# Fitting a minibinder to a fungal DUF2237 protein

A proline sat in a loop on the target's surface, its nonpolar ring presented between an aspartate and an isoleucine. Together with a nearby tryptophan and a few neighboring loops, it made up the site on a DUF2237 domain-containing protein from Dikarya that a 71-residue helical minibinder was modelled against.

Target sequence: MDRPLNVFGRPLGQCGTDPVTGFYRDGYCNTGPADGGSHTVAAVVSRKWLEFSASKGNDLRPILSEGCSWCLCVSRWKQSLDAYRRGELPKEGVPKVKLEATHQRALDVVSLEDLKGFALDDAGGRSAAQDPALGGPIR

Starting binder: SPLERLEGQGISPEAAYRRFPEYEGYFERLAREARNPEMALHLVRAMRQAYEDGDRQAFEALFDRFMEELQ

In each round, a script made one or two swaps in the best design so far, called the reference. Every effect described here came from a computed assessment of a predicted structure, and neither structures nor outcomes were confirmed by experiment.

In the starting model, the binder's third helix lay along the target loop holding Gly57, Asp59 and Pro62. Its fourth helix met Pro62 and Ile63 of the same loop and also reached target Trp70, Cys71 and the stretch from Thr21 to Arg25.

## The fourth helix and an outlying loop

Round 1 tried L62E, and the swap was predicted to harm binding. Binder Leu62, on the fourth helix, had rested against target Pro62 and Ile63. With glutamate there, the binder could not be placed reliably. A charged group was probably a poor partner for these nonpolar side chains, which offered nothing to replace the water around it.

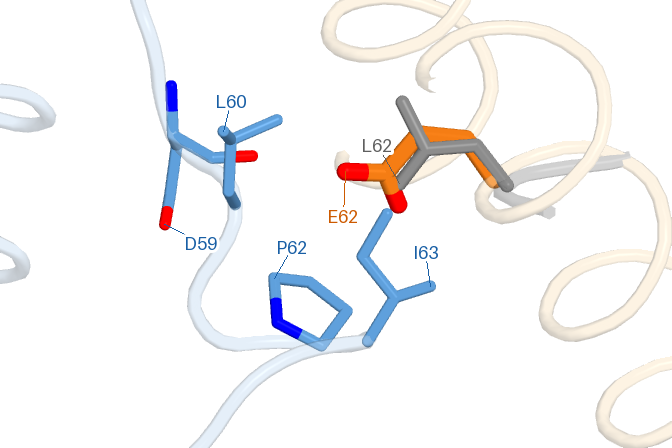
L62E laid onto the earlier design's pose, with the old side chain in gray, the new one in orange, and target Asp59, Leu60, Pro62 and Ile63 in blue. In every panel, a dashed line is a polar contact in that particular model; the text goes by what most predictions agree on, which may be fewer bonds.

With S12T in round 2, the complex was predicted to form more readily. Position 12 lay in a binder loop, and neither serine nor threonine kept up any contact with the target, so the interface did not explain the gain. Thr12 was carried forward in the new reference.

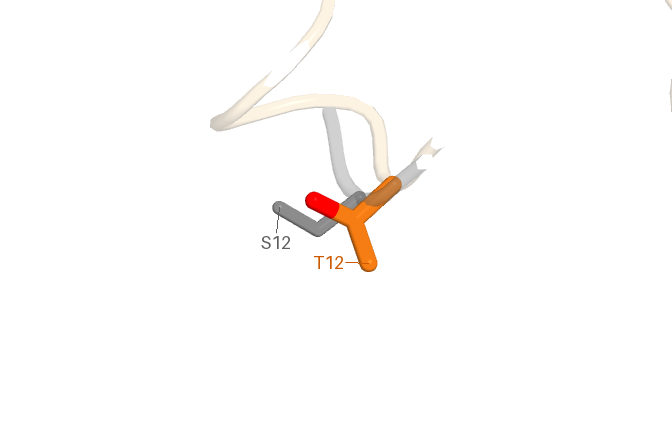
S12T, with no target residue near enough to be drawn.

After Q57H in round 3, predicted binding was worse than that of the reference. Binder Gln57, on the fourth helix, had hydrogen-bonded to target Thr21 and the backbone of Gly22 and Cys71 while lying against Gly22 and Trp70. The variant's placement was uncertain. Histidine can form hydrogen bonds too, but its rigid ring likely could not match the reach and geometry of glutamine's amide.

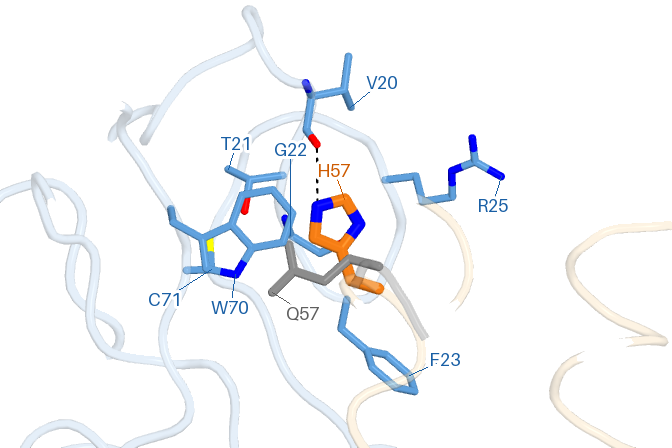
Q57H among target Thr21, Gly22, Trp70, Cys71 and their neighbors.

Following A58W in round 4, the modelled complex showed severely impaired binding. Binder Ala58, on the fourth helix, had just grazed target Leu60, Ile63 and Trp70, and the tryptophan version found no dependable fit. Such light contact can look like an invitation to fill a hydrophobic pocket, but there was apparently no room for so large a ring.

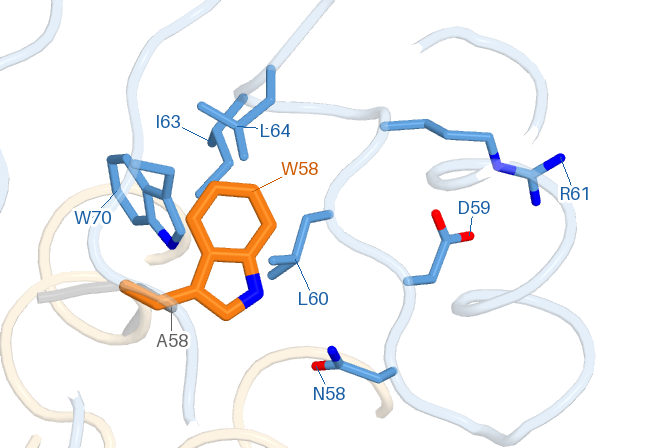
A58W laid onto the earlier design's pose, near target residues including Leu60, Ile63 and Trp70.

## Around the target's Asp59 and Phe23

In round 5, H42E was predicted to make the binder less potent at binding than the reference. Binder His42, on the third helix, had formed a hydrogen bond with target Asp59, whereas glutamate held no lasting contact. Repulsion between the two negatively charged side chains was a plausible cause.

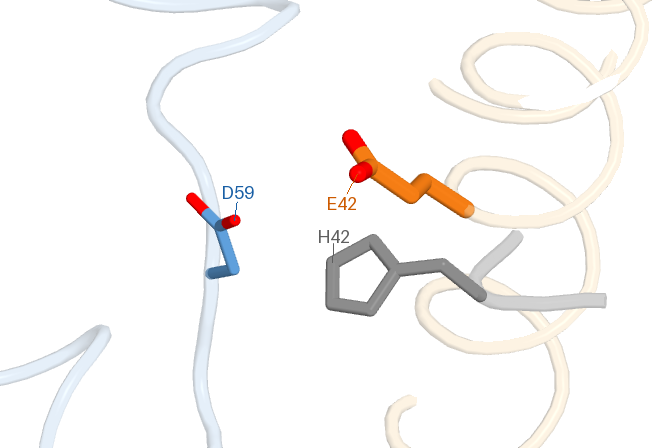
H42E beside target Asp59.

Round 6 combined R56L and A58Y, which was very harmful to computed binding. On the fourth helix, binder Arg56 had brushed target Phe23 and Tyr24, and Ala58 had sat just within reach of target Leu60, Ile63 and Trp70. No trustworthy arrangement emerged for the variant. Crowding by another aromatic ring at position 58 would agree with round 4, although this round could not separate the two swaps.

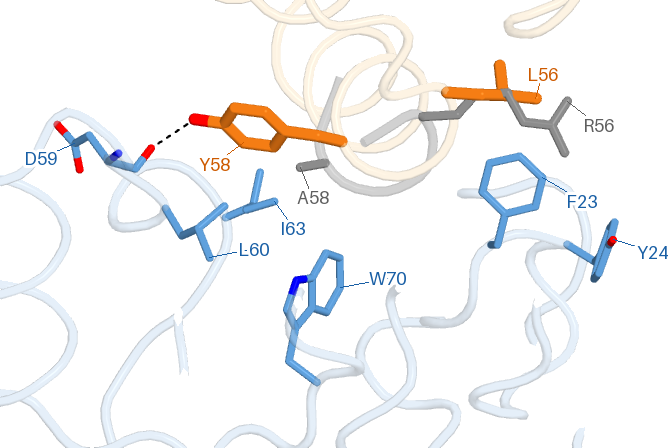
R56L and A58Y with target Phe23, Tyr24, Asp59, Leu60, Ile63 and Trp70.

With E28Q and F59A in round 7, the complex was expected to form about as readily as before. Binder positions 28 and 59, on the second and fourth helices, had no consistent contact with the target before or after. Elsewhere, binder Gln57 settled against target Thr21 and binder Arg65 against target Ile63, without a clear benefit. Neither swap was kept.

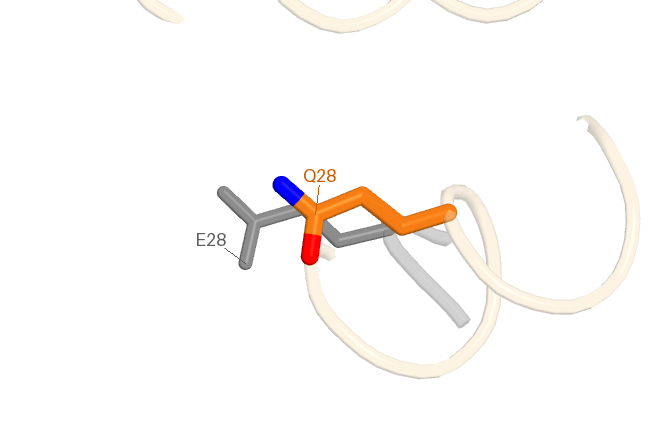
E28Q, with no target residue within drawing distance.

After Q49I and A58V in round 8, predicted binding fell below that of the reference. Binder Gln49, on the third helix, had leaned on target Gly57, while Ala58 had skimmed the patch around target Leu60. The variant's position on the target was unresolved. Even valine may have been too bulky at position 58, but losing the glutamine could also have been responsible.

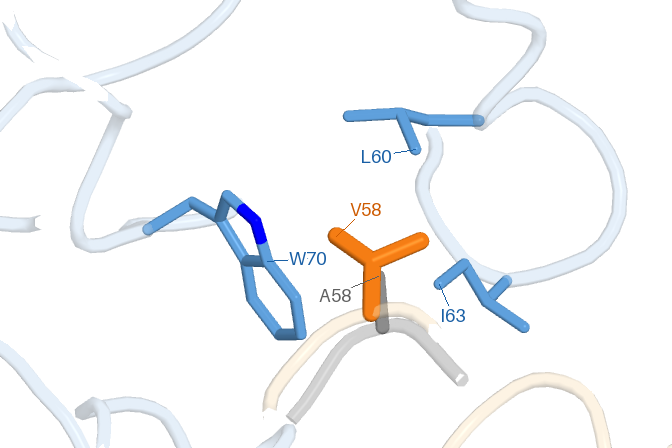
A58V facing target Leu60, Ile63 and Trp70.

Following H42N in round 9, the modelled complex showed essentially unchanged binding, and the reference stayed. Asparagine gave up the hydrogen bond to target Asp59, and binder Glu60 no longer nestled against target Arg25. The histidine's bond therefore seemed dispensable, which suggested that the trouble in round 5 had been the added negative charge.

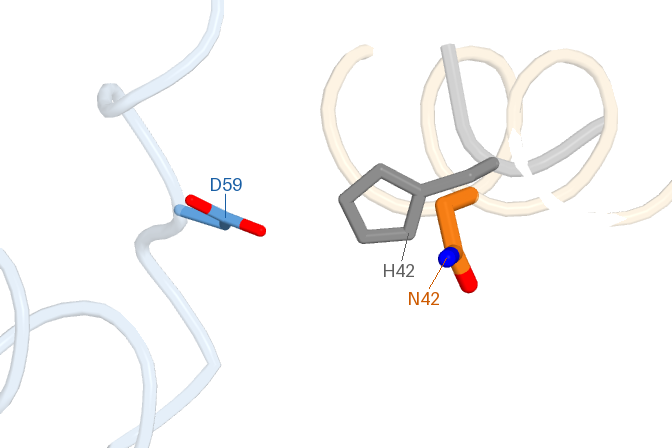
H42N next to target Asp59.

In round 10, R56V left the binder about as potent at binding as the reference in the prediction. Valine sat against target Phe23, where arginine had only brushed Phe23 and Tyr24. Neither arginine's length nor its charge appeared necessary, yet the closer contact brought no advantage, and the swap was dropped.

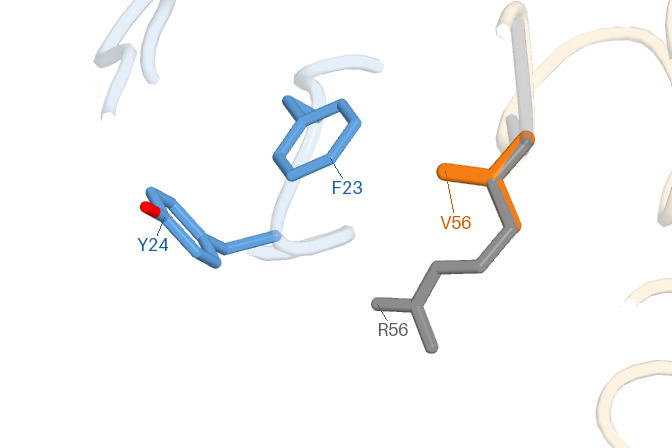
R56V alongside target Phe23 and Tyr24.

Round 11 paired H42R with A46D, a combination predicted to be very harmful to binding. Both third-helix positions had faced target Asp59, His42 through its hydrogen bond and Ala46 through a glancing touch. The variant could not be positioned with any certainty. An aspartate at 46 may have repelled Asp59, though the long arginine at 42 could have contributed.

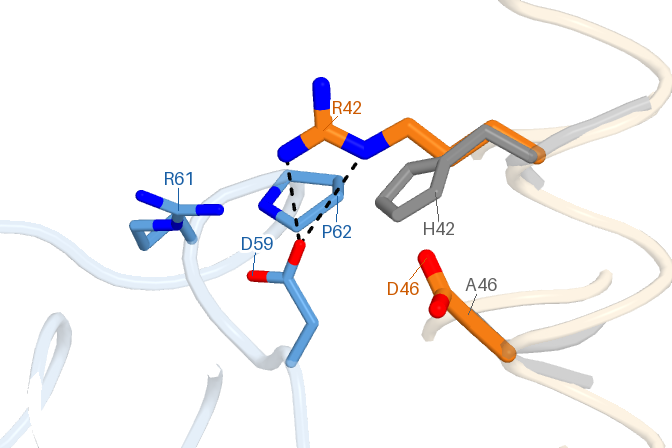
H42R and A46D with target Asp59, Arg61 and Pro62.

## From the target's Pro62 to its aromatic residues

Round 12 repeated L62E, now in the design carrying Thr12, and the complex was predicted to form far less readily. Binder Leu62 had still covered target Pro62 and Ile63, and the glutamate version again lacked a reliable placement. The agreement across two backgrounds strengthened the inference that this patch disfavored a negative charge.

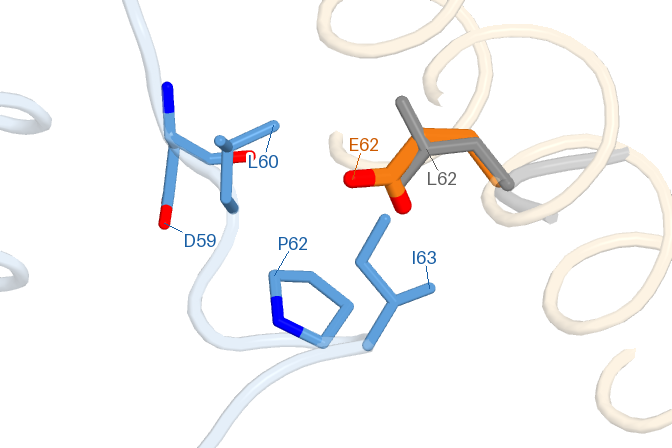
L62E laid onto the earlier design's pose, beside target Asp59, Leu60, Pro62 and Ile63.

After Q57Y in round 13, computed binding was weaker than the reference's. The swap removed the amide that had linked the binder to target Thr21 and the backbone of Gly22 and Cys71, and it left the binding geometry in doubt. Tyrosine, like histidine, probably had the wrong shape for these bonds, since backbone groups have little freedom to adjust to a new partner.

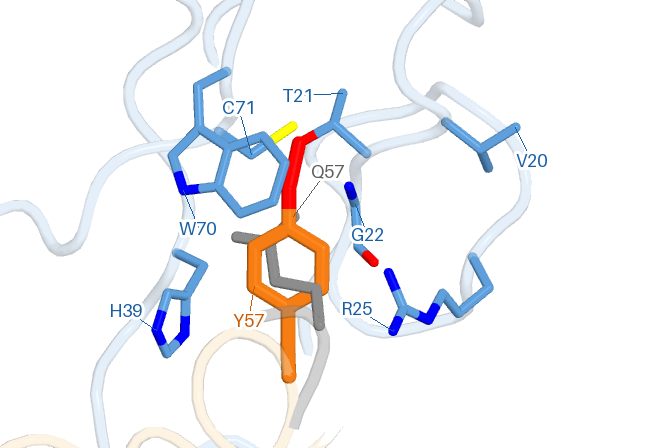
Q57Y among target residues including Thr21, Gly22, His39, Trp70 and Cys71.

Following L43F in round 14, the complex showed greatly impaired binding in the prediction. Binder Leu43, on the third helix, had pressed against target Pro62, and no convincing fit was found with phenylalanine. Both side chains are hydrophobic, so the loss pointed to shape: a broad, flat ring may not have suited the space that leucine occupied.

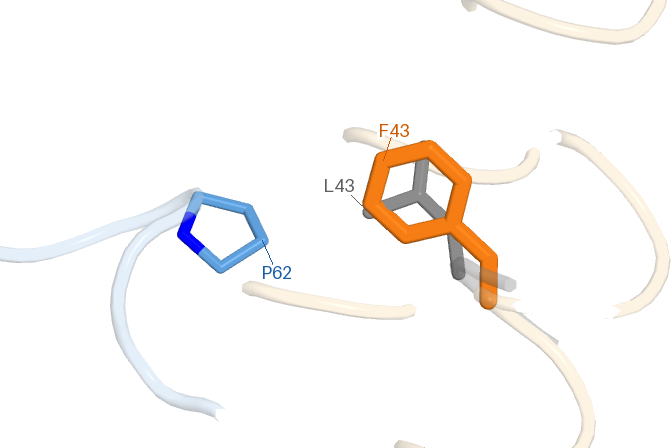
L43F next to target Pro62.

In round 15, R56K was expected to leave the binder roughly equal to the reference in binding. Lysine kept the positive charge and lay against target Phe23, in place of arginine's faint contact with Phe23 and Tyr24. As with valine, position 56 looked tolerant, and Arg56 stayed.

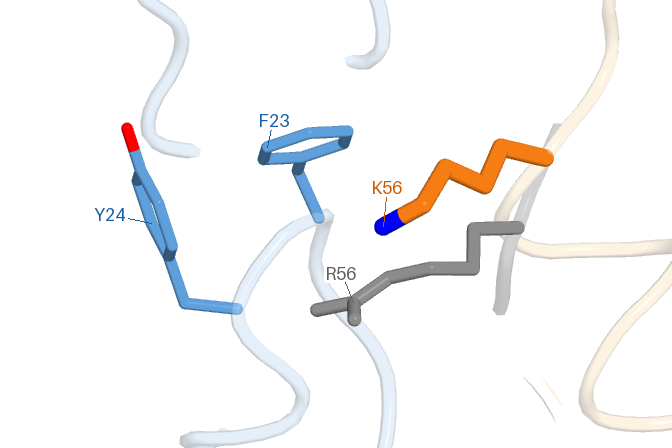
R56K near target Phe23 and Tyr24.

## The third helix along the proline loop

Round 16 tried A46L, which was beneficial for predicted binding. Where binder Ala46 had hardly reached target Asp59, leucine lay across both Asp59 and Pro62. Binder Gln57 also drew against target Thr21, while binder His42 lost its hydrogen bond to Asp59 and binder Leu62 lost its contact with Pro62. The added nonpolar cover over the loop seemed to outweigh those losses, and Leu46 joined Thr12 in the reference.

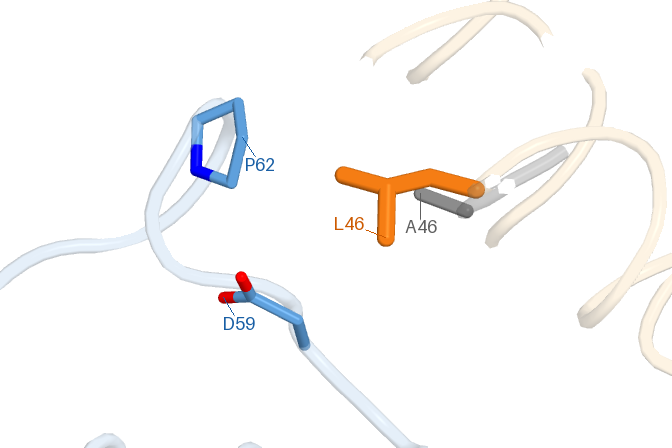
A46L with target Asp59 and Pro62.

With L43H in round 17, the modelled complex formed much less readily. Histidine only skimmed target Pro62, on which leucine had rested. Binder Leu62 regained its contact with that proline and binder Arg65 hydrogen-bonded to its backbone, while binder Gln57 lost its packing against target Thr21. The new contacts evidently did not compensate. Together with the phenylalanine result, this suggested that position 43 suited a branched aliphatic side chain better than a ring.

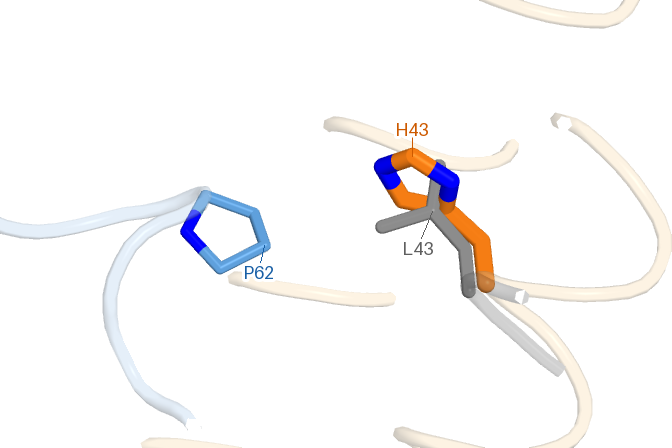
L43H beside target Pro62.

After L46K and R56S in round 18, predicted binding was far worse than that of the reference. Binder Leu46 had covered target Asp59 and Pro62, and binder Arg56 had by now settled against target Phe23. The variant had no well-defined placement. Lysine might seem a natural partner for Asp59, but it would also bring a charge close to the proline ring. The earlier tolerance at 56 made L46K the likelier cause, though neither swap was tested alone.

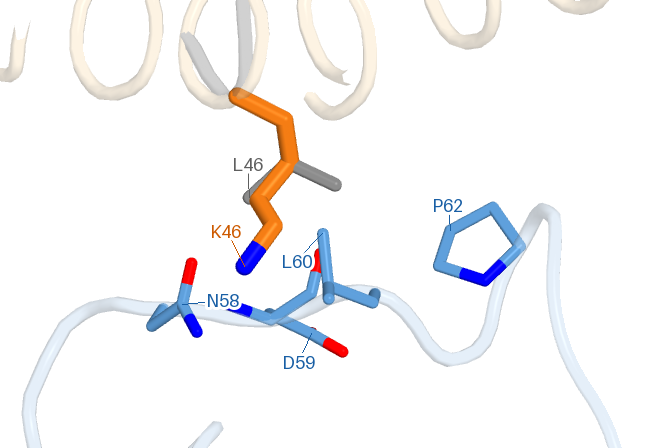
L46K laid onto the earlier design's pose, with target Asn58, Asp59, Leu60 and Pro62.

Following H42Y and D53N in round 19, the modelled complex showed greatly improved binding. Binder His42 had retained only a slight touch with target Asp59, whereas tyrosine hydrogen-bonded to it and also lay against Pro62. Further along the third helix, position 53 traded aspartate's salt bridge with target Arg76 for a hydrogen bond from asparagine to the backbone of target Gly57. Binder Gln49 gained a bond to the backbone of Asp59 as well.

Both swaps made chemical sense. Tyrosine offered a hydroxyl for the aspartate and a ring for the proline, while asparagine could donate a hydrogen bond that a charged aspartate could not. Their separate contributions remained unknown, and both were kept.

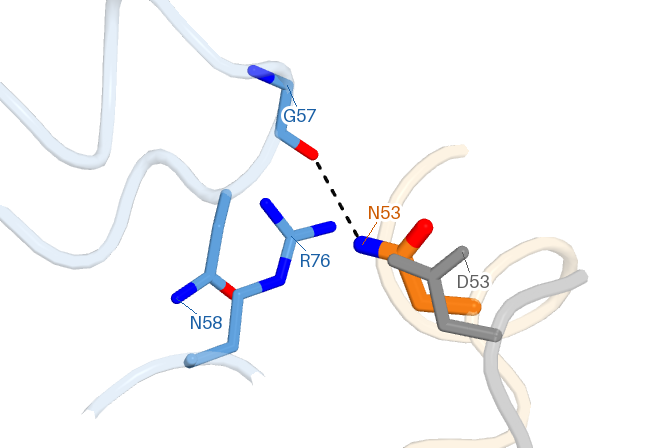
D53N with target Gly57, Asn58 and Arg76.

## The interface as a whole

The best design came from round 19 and carried S12T, H42Y, A46L and D53N. Its predicted binding was far better than that of the starting binder, and its interface was modelled with confidence.

Final binder: SPLERLEGQGITPEAAYRRFPEYEGYFERLAREARNPEMALYLVRLMRQAYENGDRQAFEALFDRFMEELQ

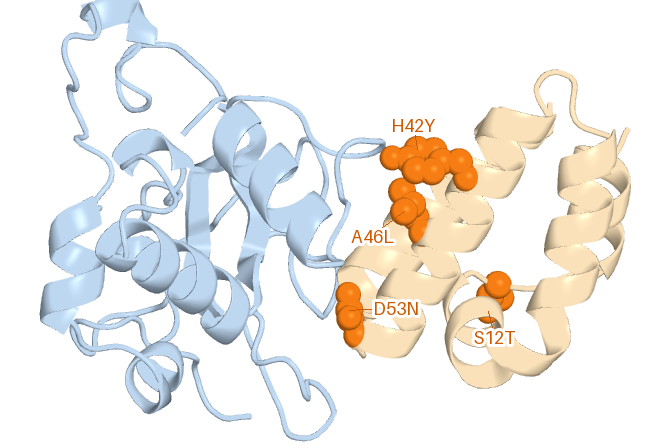
The whole final complex, with the target in pale blue, the binder in pale orange and the side chains changed by S12T, H42Y, A46L and D53N as orange spheres.

The predictions favored a binder that covered the target's proline loop with well-fitted nonpolar side chains: Leu43 and Leu46 against target Pro62, and Ala61 and Leu62 against target Ile63. Uncharged hydrogen-bonding residues bordered that patch, with binder Tyr42 and Gln49 reaching target Asp59 and binder Asn53 reaching the backbone of target Gly57, though Tyr42 and Asn53 were supported only as a pair. On the fourth helix, the preference was for glutamine at 57, bonded to target Thr21, Gly22 and Cys71, and a small alanine at 58.

Binder position 56 accepted arginine, lysine or valine about equally, and Thr12 helped for reasons the contacts did not reveal. Binder Asp55 bonded to target His39, and binder Glu60 and Asp64 formed salt bridges with target Arg25, but no swap tested their importance.

The predictions disfavored glutamate at binder positions 42 and 62, the rings tried at 43 and 57, and tryptophan at 58. Paired swaps also cast suspicion on a charge at 46 and on other enlargements at 58. Overall, they favored leucines over the target's proline and isoleucine, neutral hydrogen-bond donors along the loop beside them, and little bulk opposite target Leu60 and Trp70.